Client: What is the target, and where does the binder sit?

Consultant: The target is a bacterial YCII-related domain-containing protein, possibly just one domain of it. The binder, a nanobody, is modelled against a site made of helices and a neighbouring strand. All structures and effects here are computed predictions, with no binding measurements behind them.

Client: Here is the target sequence: MKTVVIGESSGASMETIMSIYPRHKAVLDKYIESGEVIGVGPFADRGNMAIFKTRAAAEQFVKEDPFILEGMVKSFVIRDWMDEMLPG

And here is the starting nanobody: QVQLQESGGGLVQPGGSLRLSCAASGFTFSSAYMYWVRQAPEKGLEWVSTISEDGSTIYYKDSVKGRFTVSRDNAKNTLYLQMNSLKPEDAAQYYCAALIYTKNEGKVYRGQGTQVTVSS

Structure prediction before any mutation:
């Protein structure tokens, strides 16, 4: 099982998003280094997703993420994903 | 319905102090991380401070550390920001914010804000 955070874009400009991105990356790097985040990125059209090993990590991340706190993400969902991770 | 009402803003000279308050209703205050964010003219929202549900975890933006103190009174559903040694760069609309998440959906709620003006 994994836990997925899916964020809905607020429609903020790319300029605003890029100005905040270094602080967003700094928060995200803590989870990358601990191995708690497995995958991250924007959808091709809009919004973003992050995949976490545990629900606890996902819940802590949304409390810290500058994109959420500073209005780049309008709203988010946290869902437990009963995944089948295939060998790569 | 979530309601956040900030108060305590005003005009102050550099080096002065203000205490902001935020009255909260419409959600379980004691279960929510609370935040102060601010917005200067022609700028985006800027995170200022974070306080956990019971106040045991507190974070500040580096530029306000040692000058600002966030606190909460869960019995009164009120969030506070004590701002000391105010500088012209602290002038902004200050917003109380709550991260609220139910049924796997979450959002940050903000009040209307209170204006802090620092005359130079």
């Amino acid at each position: 099982m994994k836990t997925v955070v899916i964020g809905e874009s607020s429609g903020a400009s790319m300029e605003t998003i890029m100005s905040i991105y270094p602080r967003h990356k700094a928060v995200l790097d803590k989870y990358i280094e601990s191995g708690e985040v497995i995958g991250v990125g924007p959808f091709a059209d809009r919004g973003n997703m992050a995949i976490f090993k545990t629900r606890a990590a996902a819940e802590q991340f949304v409390k810290e993420d500058p994109f959420i706190l500073e209005g780049m993400v309008k709203s988010f969902v946290i869902r437990d994903w009963m995944d089948e991770m295939l060998p790569g | 319905q979530v309601q956040l009402q900030e108060s305590g803003g005003g005009l102050v000279q550099p080096g002065g102090s203000l205490r902001l308050s935020c009255a909260a209703s419409g959600f379980t205050f004691s279960s929510a991380y609370m935040y102060w964010v601010r917005q200067a003219p022609e700028k985006g929202l800027e995170w200022v401070s974070t306080i956990s549900e019971d106040g045991s975890t507190i974070y500040y933006k580096d530029s306000v550390k040692g000058r600002f103190t966030v606190s909460r009174d869960n019995a009164k559903n009120t969030l506070y920001l004590q701002m000391n040694s105010l500088k012209p760069e602290d002038a902004a609309q200050y917003y109380c914010a709550a991260l609220i998440y139910t049924k796997n959906e979450g959002k940050v709620y903000r009040g209307q804000g209170t204006q802090v003006t620092v005359s130079s």

How do they meet?

Consultant: I number each chain sequentially, without an antibody scheme. The binder's CDR3 loop runs along the target strand, its N104 and G106 forming backbone hydrogen bonds with target I78 and F76. Binder Y33, Y35 and E53 gather around target K63, while the framework residues L45, W47 and R110 meet the target at L69 and E70.

Client: What does E to R at position 105 of the binder do?

Consultant: It gives a predicted gain, and this variant becomes the running best. Both side chains at this CDR3 position rest against target V77, so the contacts don't explain the difference. The replacement turns a negative charge into a positive one, and shedding the acid may be what matters.

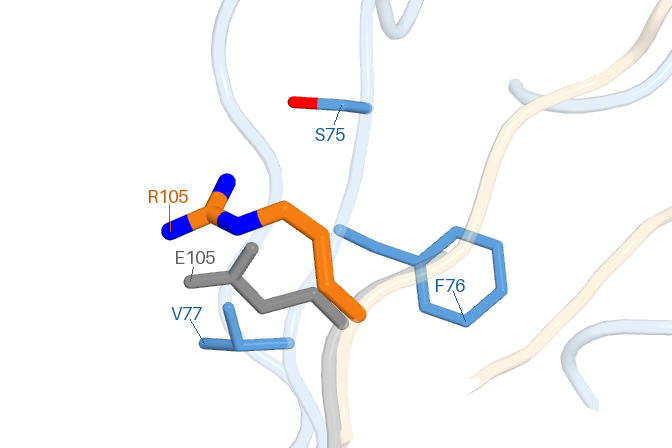
E to R at position 105 is shown near target S75, F76 and V77, with the old side chain gray, the new one orange and target residues blue. Here and below, any dashes link polar atoms that lie close in one sampled model; the text goes by what most predictions agree on, which may be fewer bonds.

Client: And G to L at position 106?

Consultant: Predicted affinity decreases sharply, so glycine stays. Binder G106 pairs its backbone with that of target F76, whereas the leucine variant cannot be placed reliably on the target. Glycine has no side chain and permits unusual backbone angles, so leucine probably crowds or distorts the pairing.

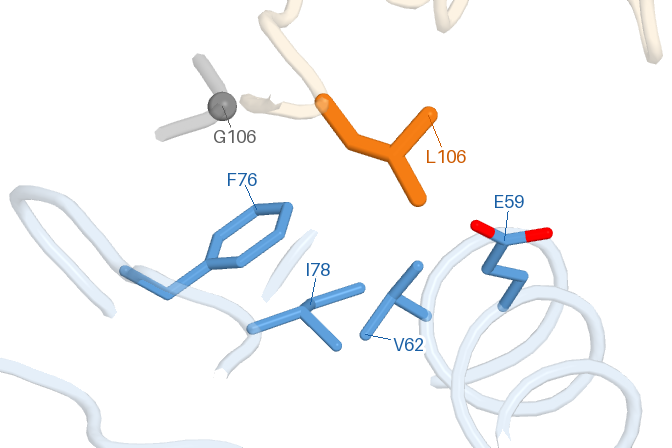
G to L at position 106 is shown with target E59, V62, F76 and I78.

Client: What about Y to T at position 33 together with N to Y at position 104?

Consultant: The pair is far inferior by the score and is dropped. In the running best, Y33 in CDR1 hydrogen-bonds to target Q60 and lies against K63, while binder N104 bonds to target R55 and the backbone of I78. The variant has no dependable binding geometry, and either replacement could be responsible.

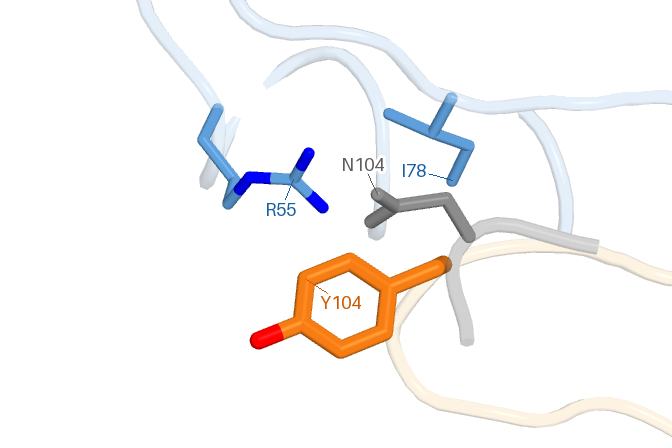
N to Y at position 104 appears beside target R55 and I78.

Client: How does Y to N at position 59, in CDR2, fare?

Consultant: It is expected to hurt, and tyrosine is retained. Neither residue holds a steady contact with the target, although binder V108 loses its contact with target I68 elsewhere. The effect may be indirect, perhaps through the way the tyrosine supports the nanobody's own surface.

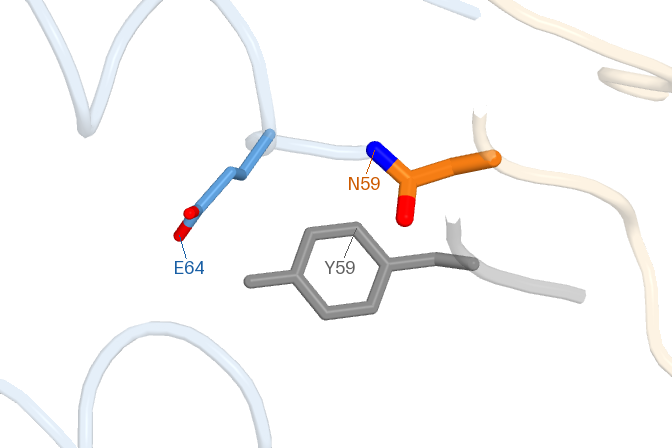
Y to N at position 59 of the binder is drawn with target E64.

Client: Back in CDR3, what comes of Y to V at position 101?

Consultant: Predicted affinity increases, and V101 joins R105 in the running best. The tyrosine lies against target F76 and I78. Valine keeps only the F76 contact, but binder L99 now reaches target K63. A smaller, branched side chain may let the loop settle better, even while touching less of the target itself.

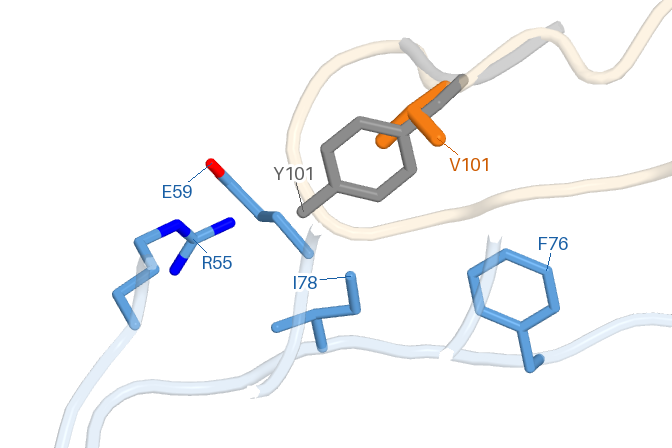
Y to V at position 101 is shown among target R55, E59, F76 and I78.

Client: Suppose the replacement is N to D at position 104.

Consultant: That is a predicted loss, so it is not carried forward. Aspartate preserves the backbone bond to target I78, nestles against that residue and adds a salt bridge to target R55. Those contacts don't account for a loss. One possibility is that drawing water away from the charged group costs more than the salt bridge returns.

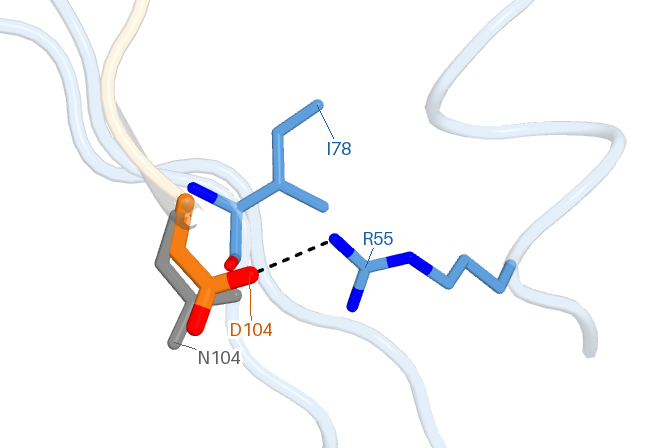
Target R55 and I78 are drawn beside N to D at position 104.

Client: What happens with G to T at position 106 plus K to E at position 107?

Consultant: Together they are predicted to destabilize the complex severely, and neither is kept. Binder G106 supplies the backbone bond to target F76, and K107 only grazes target K74 and F76. With both replaced, no trustworthy arrangement emerges. The leucine result makes the loss of glycine a suspect, but the charge reversal could contribute too.

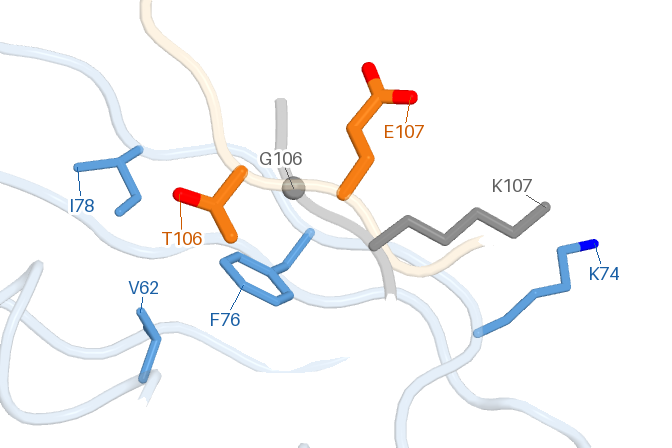
G to T at position 106 and K to E at position 107 appear with target V62, K74, F76 and I78.

Client: And V to I at position 108?

Consultant: Predicted affinity is essentially unchanged, and the running best keeps valine. At this CDR3 position, valine touches target I68 and isoleucine touches L69 instead. One hydrophobic contact seems to be traded for another of similar worth.

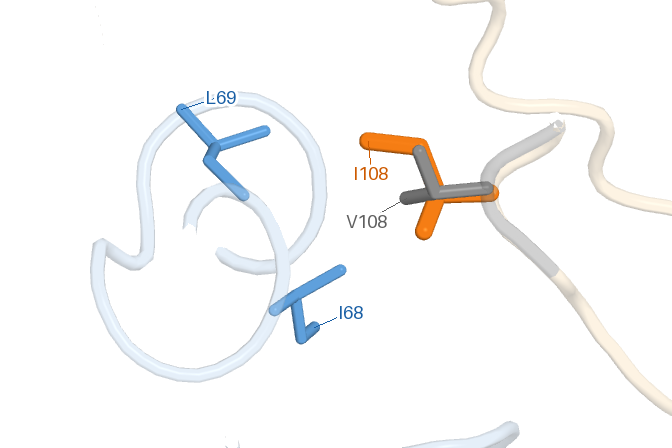
V to I at position 108 is shown next to target I68 and L69.

Client: What does K to Y at position 103 bring?

Consultant: A large predicted loss, so lysine remains. This CDR3 residue only brushes target R55, yet with tyrosine the binder's placement becomes uncertain. So faint a contact doesn't explain the outcome, which might instead reflect a change in loop shape.

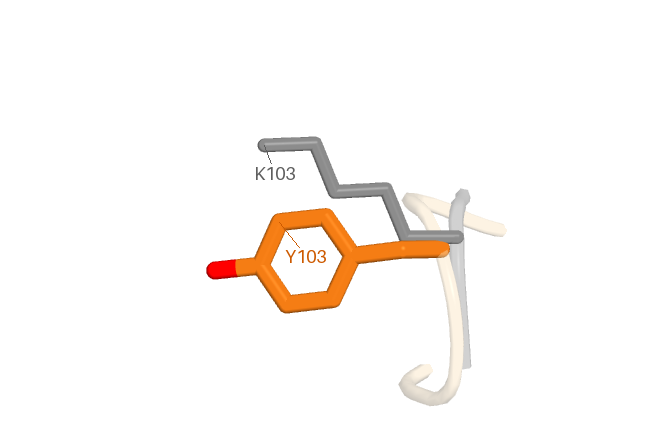
K to Y at position 103 is shown with the variant overlaid on the earlier design's pose, and no target residue near enough to draw.

Client: How about V to I at position 101 with N to F at position 104?

Consultant: This pair is expected to help, and both enter the running best. Position 101 moves its contact from target F76 to E59, and F104 preserves the backbone bond to target I78. Nearby, binder T102 gains a backbone hydrogen bond to target R55, and binder K107 settles against target S75. The more hydrophobic loop seems to fit better as a whole, but neither replacement can take the credit alone.

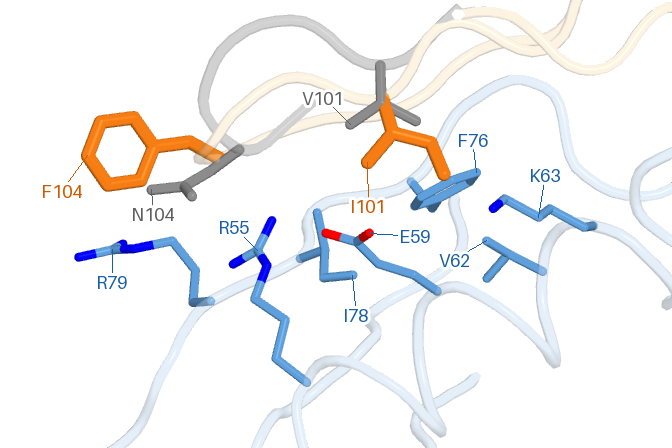
V to I at position 101 and N to F at position 104 appear with target residues including R55, E59, F76 and I78.

Client: In CDR1, what follows from Y to S at position 35?

Consultant: Predicted affinity decreases greatly, and the variant is set aside. Binder Y35 hydrogen-bonds to the backbone of target K63 and leans on L69, whereas serine scarcely reaches L69. The binder shifts, its Y33 and L99 finding new contacts around target L69. Meanwhile, binder L45 loses its contact with target E70, W47 its bond to E70, and E53 its salt bridge to K63. Serine has a hydroxyl too, but presumably lacks the reach to use it here.

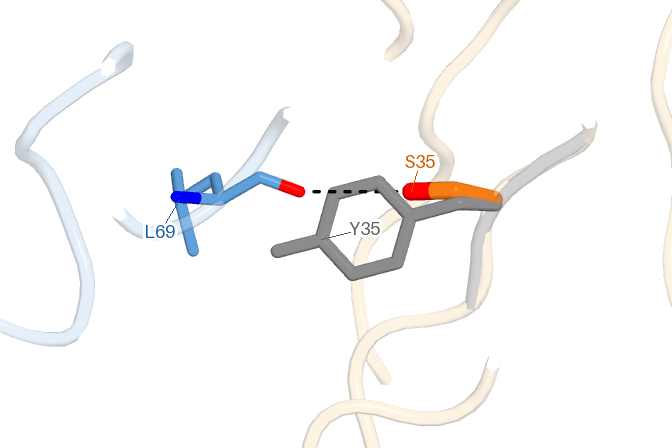
Y to S at position 35 is shown with target L69, the old binder overlaid on the variant's pose.

Client: And V to W at position 108?

Consultant: It is expected to hurt badly, so valine stays. Valine sits against target I68, while the tryptophan variant finds no convincing position on the target. Since isoleucine is tolerated, the likely problem is the bulk of the double ring.

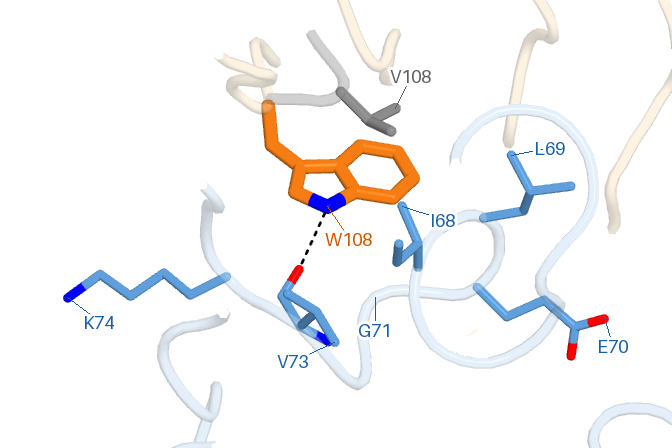
V to W at position 108 is drawn with target residues including I68, L69, E70 and K74.

Client: What of Y to F at position 35 combined with I to A at position 101?

Consultant: The combination is far inferior by the score and is not adopted. Binder F35 meets target E70 and G71 in place of K63 and L69, and A101 touches target F76 instead of E59. The binder shifts and makes other contacts, but its Y33 leaves target K63, and L45 and W47 lose their original links to target E70. Phenylalanine lacks the hydroxyl that bonds to the K63 backbone, a plausible cause, though the shortened side chain at 101 may share the blame.

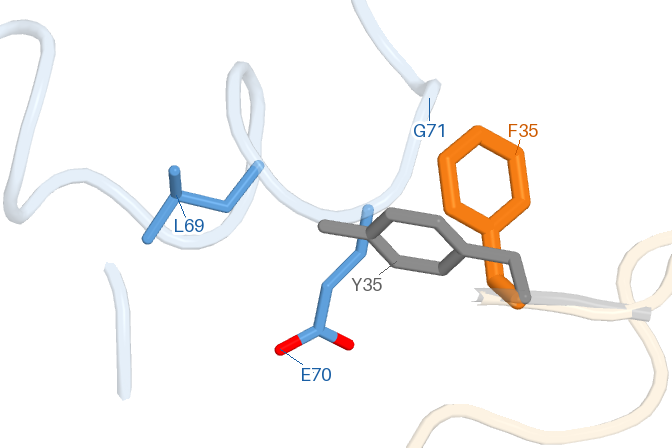
Y to F at position 35 is shown with target L69, E70 and G71, the old binder overlaid on the variant's pose.

Client: How does Y to P at position 33 do alongside I to Y at position 101?

Consultant: The predicted loss is large, leaving the running best as it is. Binder Y33 and I101 rest against target K63 and E59 respectively, and the variant's placement is too uncertain to describe new contacts. Proline removes an aromatic ring and constrains the backbone, while tyrosine restores bulk at 101. Their effects can't be separated.

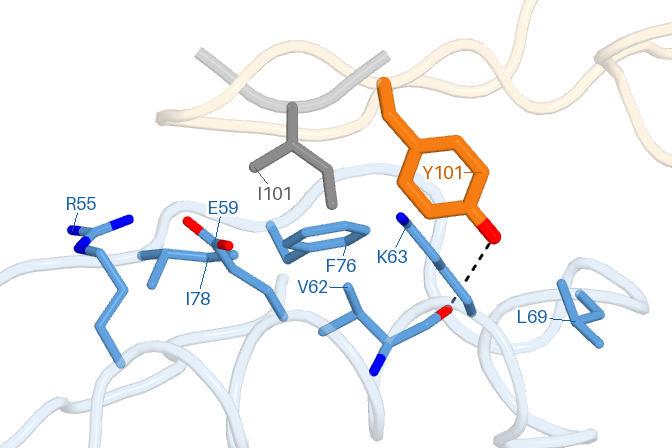
I to Y at position 101 appears with target residues including E59, K63, F76 and I78.

Client: Take Y to W at position 33 and L to W at position 99.

Consultant: They are predicted to destabilize the complex greatly, and both are discarded. Binder L99, in CDR3, fits among target V62, K63 and F76, with binder Y33 also against K63. No reliable pose emerges with the tryptophans. Two large rings may overcrowd the space around that lysine.

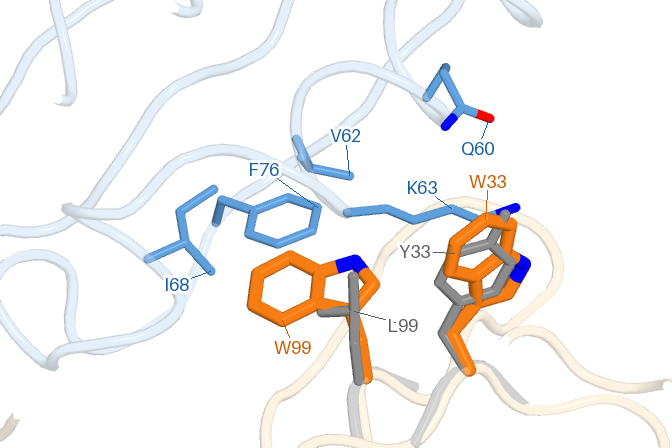
Y to W at position 33 and L to W at position 99 are overlaid on the earlier design's pose, with target Q60, V62, K63, I68 and F76.

Client: What about R to E at position 105 with K to T at position 107?

Consultant: Predicted affinity decreases steeply, so R105 and K107 remain. Position 105 only skims the target strand with either residue. Threonine loosens the contact that K107 makes with target S75, although binder I101 gains one with target K63. These modest changes hardly explain so large an effect. The loop also becomes more negative, which may matter given the earlier preference for arginine over glutamate at 105.

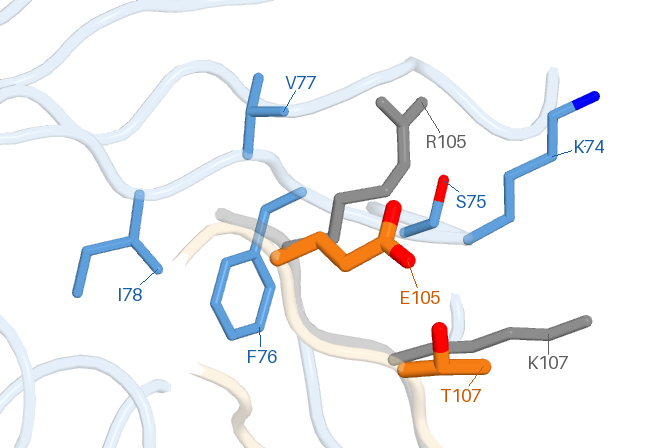
R to E at position 105 and K to T at position 107 are shown along target K74 through I78.

Client: And I to Y at position 101 with K to R at position 107?

Consultant: That variant is expected to hurt considerably and is passed over. Binder Y101 touches target F76 as well as E59, and R107 maintains the contact with target S75, but binder T102 loses its backbone bond to target R55. The ring may nudge the loop out of place, consistent with valine outranking tyrosine earlier, though arginine's part is not isolated.

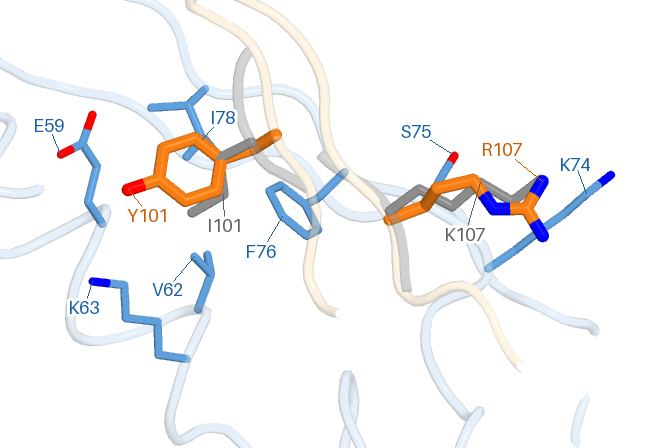
I to Y at position 101 and K to R at position 107 appear with target residues including E59, S75 and F76.

Client: What is the effect of Y to A at position 35?

Consultant: A heavy predicted loss, so tyrosine is kept. Alanine has neither the hydroxyl that bonds to the backbone of target K63 nor the ring that meets L69, and the binder no longer has a well-defined placement. As with serine, a small residue seems unable to stand in.

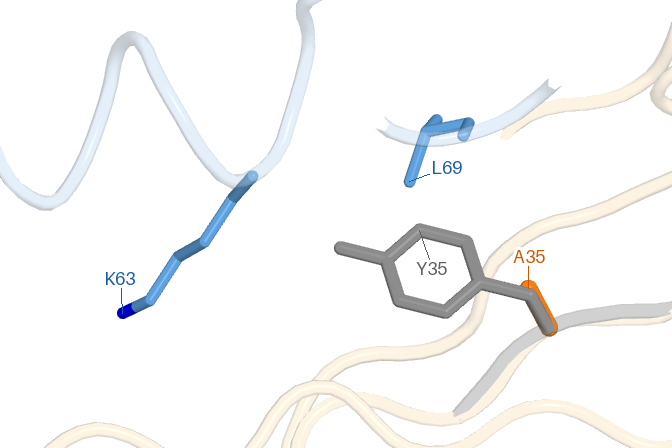
Y to A at position 35 is overlaid on the earlier design's pose, beside target K63 and L69.

Client: And R to V at position 105?

Consultant: The two are about level by the score, and arginine stays. Each makes only glancing contact with target F76, V77 and I78. Since valine does as well without a charge, the earlier predicted gain here probably comes from removing glutamate.

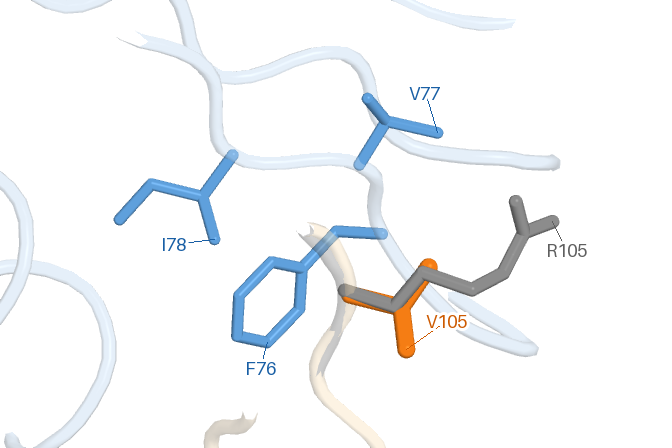
R to V at position 105 is drawn with target F76, V77 and I78.

Client: Which design ranks highest overall?

Consultant: The one that differs from the start by Y to I at position 101, N to F at position 104 and E to R at position 105. It is far superior to the start by the score, though its interface is predicted with only moderate confidence.

Its sequence is: QVQLQESGGGLVQPGGSLRLSCAASGFTFSSAYMYWVRQAPEKGLEWVSTISEDGSTIYYKDSVKGRFTVSRDNAKNTLYLQMNSLKPEDAAQYYCAALIITKFRGKVYRGQGTQVTVSS

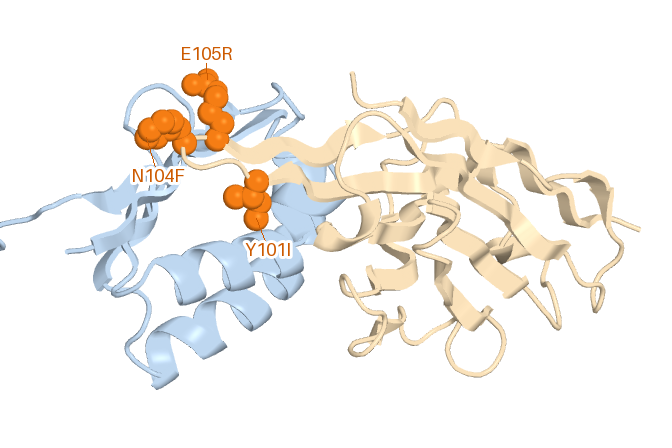
The whole final complex is shown with the target pale blue, the binder pale orange and the side chains that differ from the start as orange spheres.

Client: So what does this target want from a binder?

Consultant: The predictions favor a CDR3 that pairs with the target strand, through the backbones of binder 104 and 106 against target I78 and F76. That goes with glycine at 106, a medium-sized branched hydrophobic residue at 101 and 108, and phenylalanine at 104 when isoleucine is at 101. Position 105 accepts arginine or valine, and the lysines at 103 and 107 are safest kept, though 107 is never varied alone.

On the helical side, they favor tyrosine at binder 35, bridging target K63 and L69. The best design also retains Y33, E53 and L99 around target K63, and framework L45, W47 and R110 at target L69 and E70. The predictions argue against small residues at 35, acids at 104 or 105, tryptophan at 108, tyrosine at 101 or 103, and asparagine in place of binder Y59.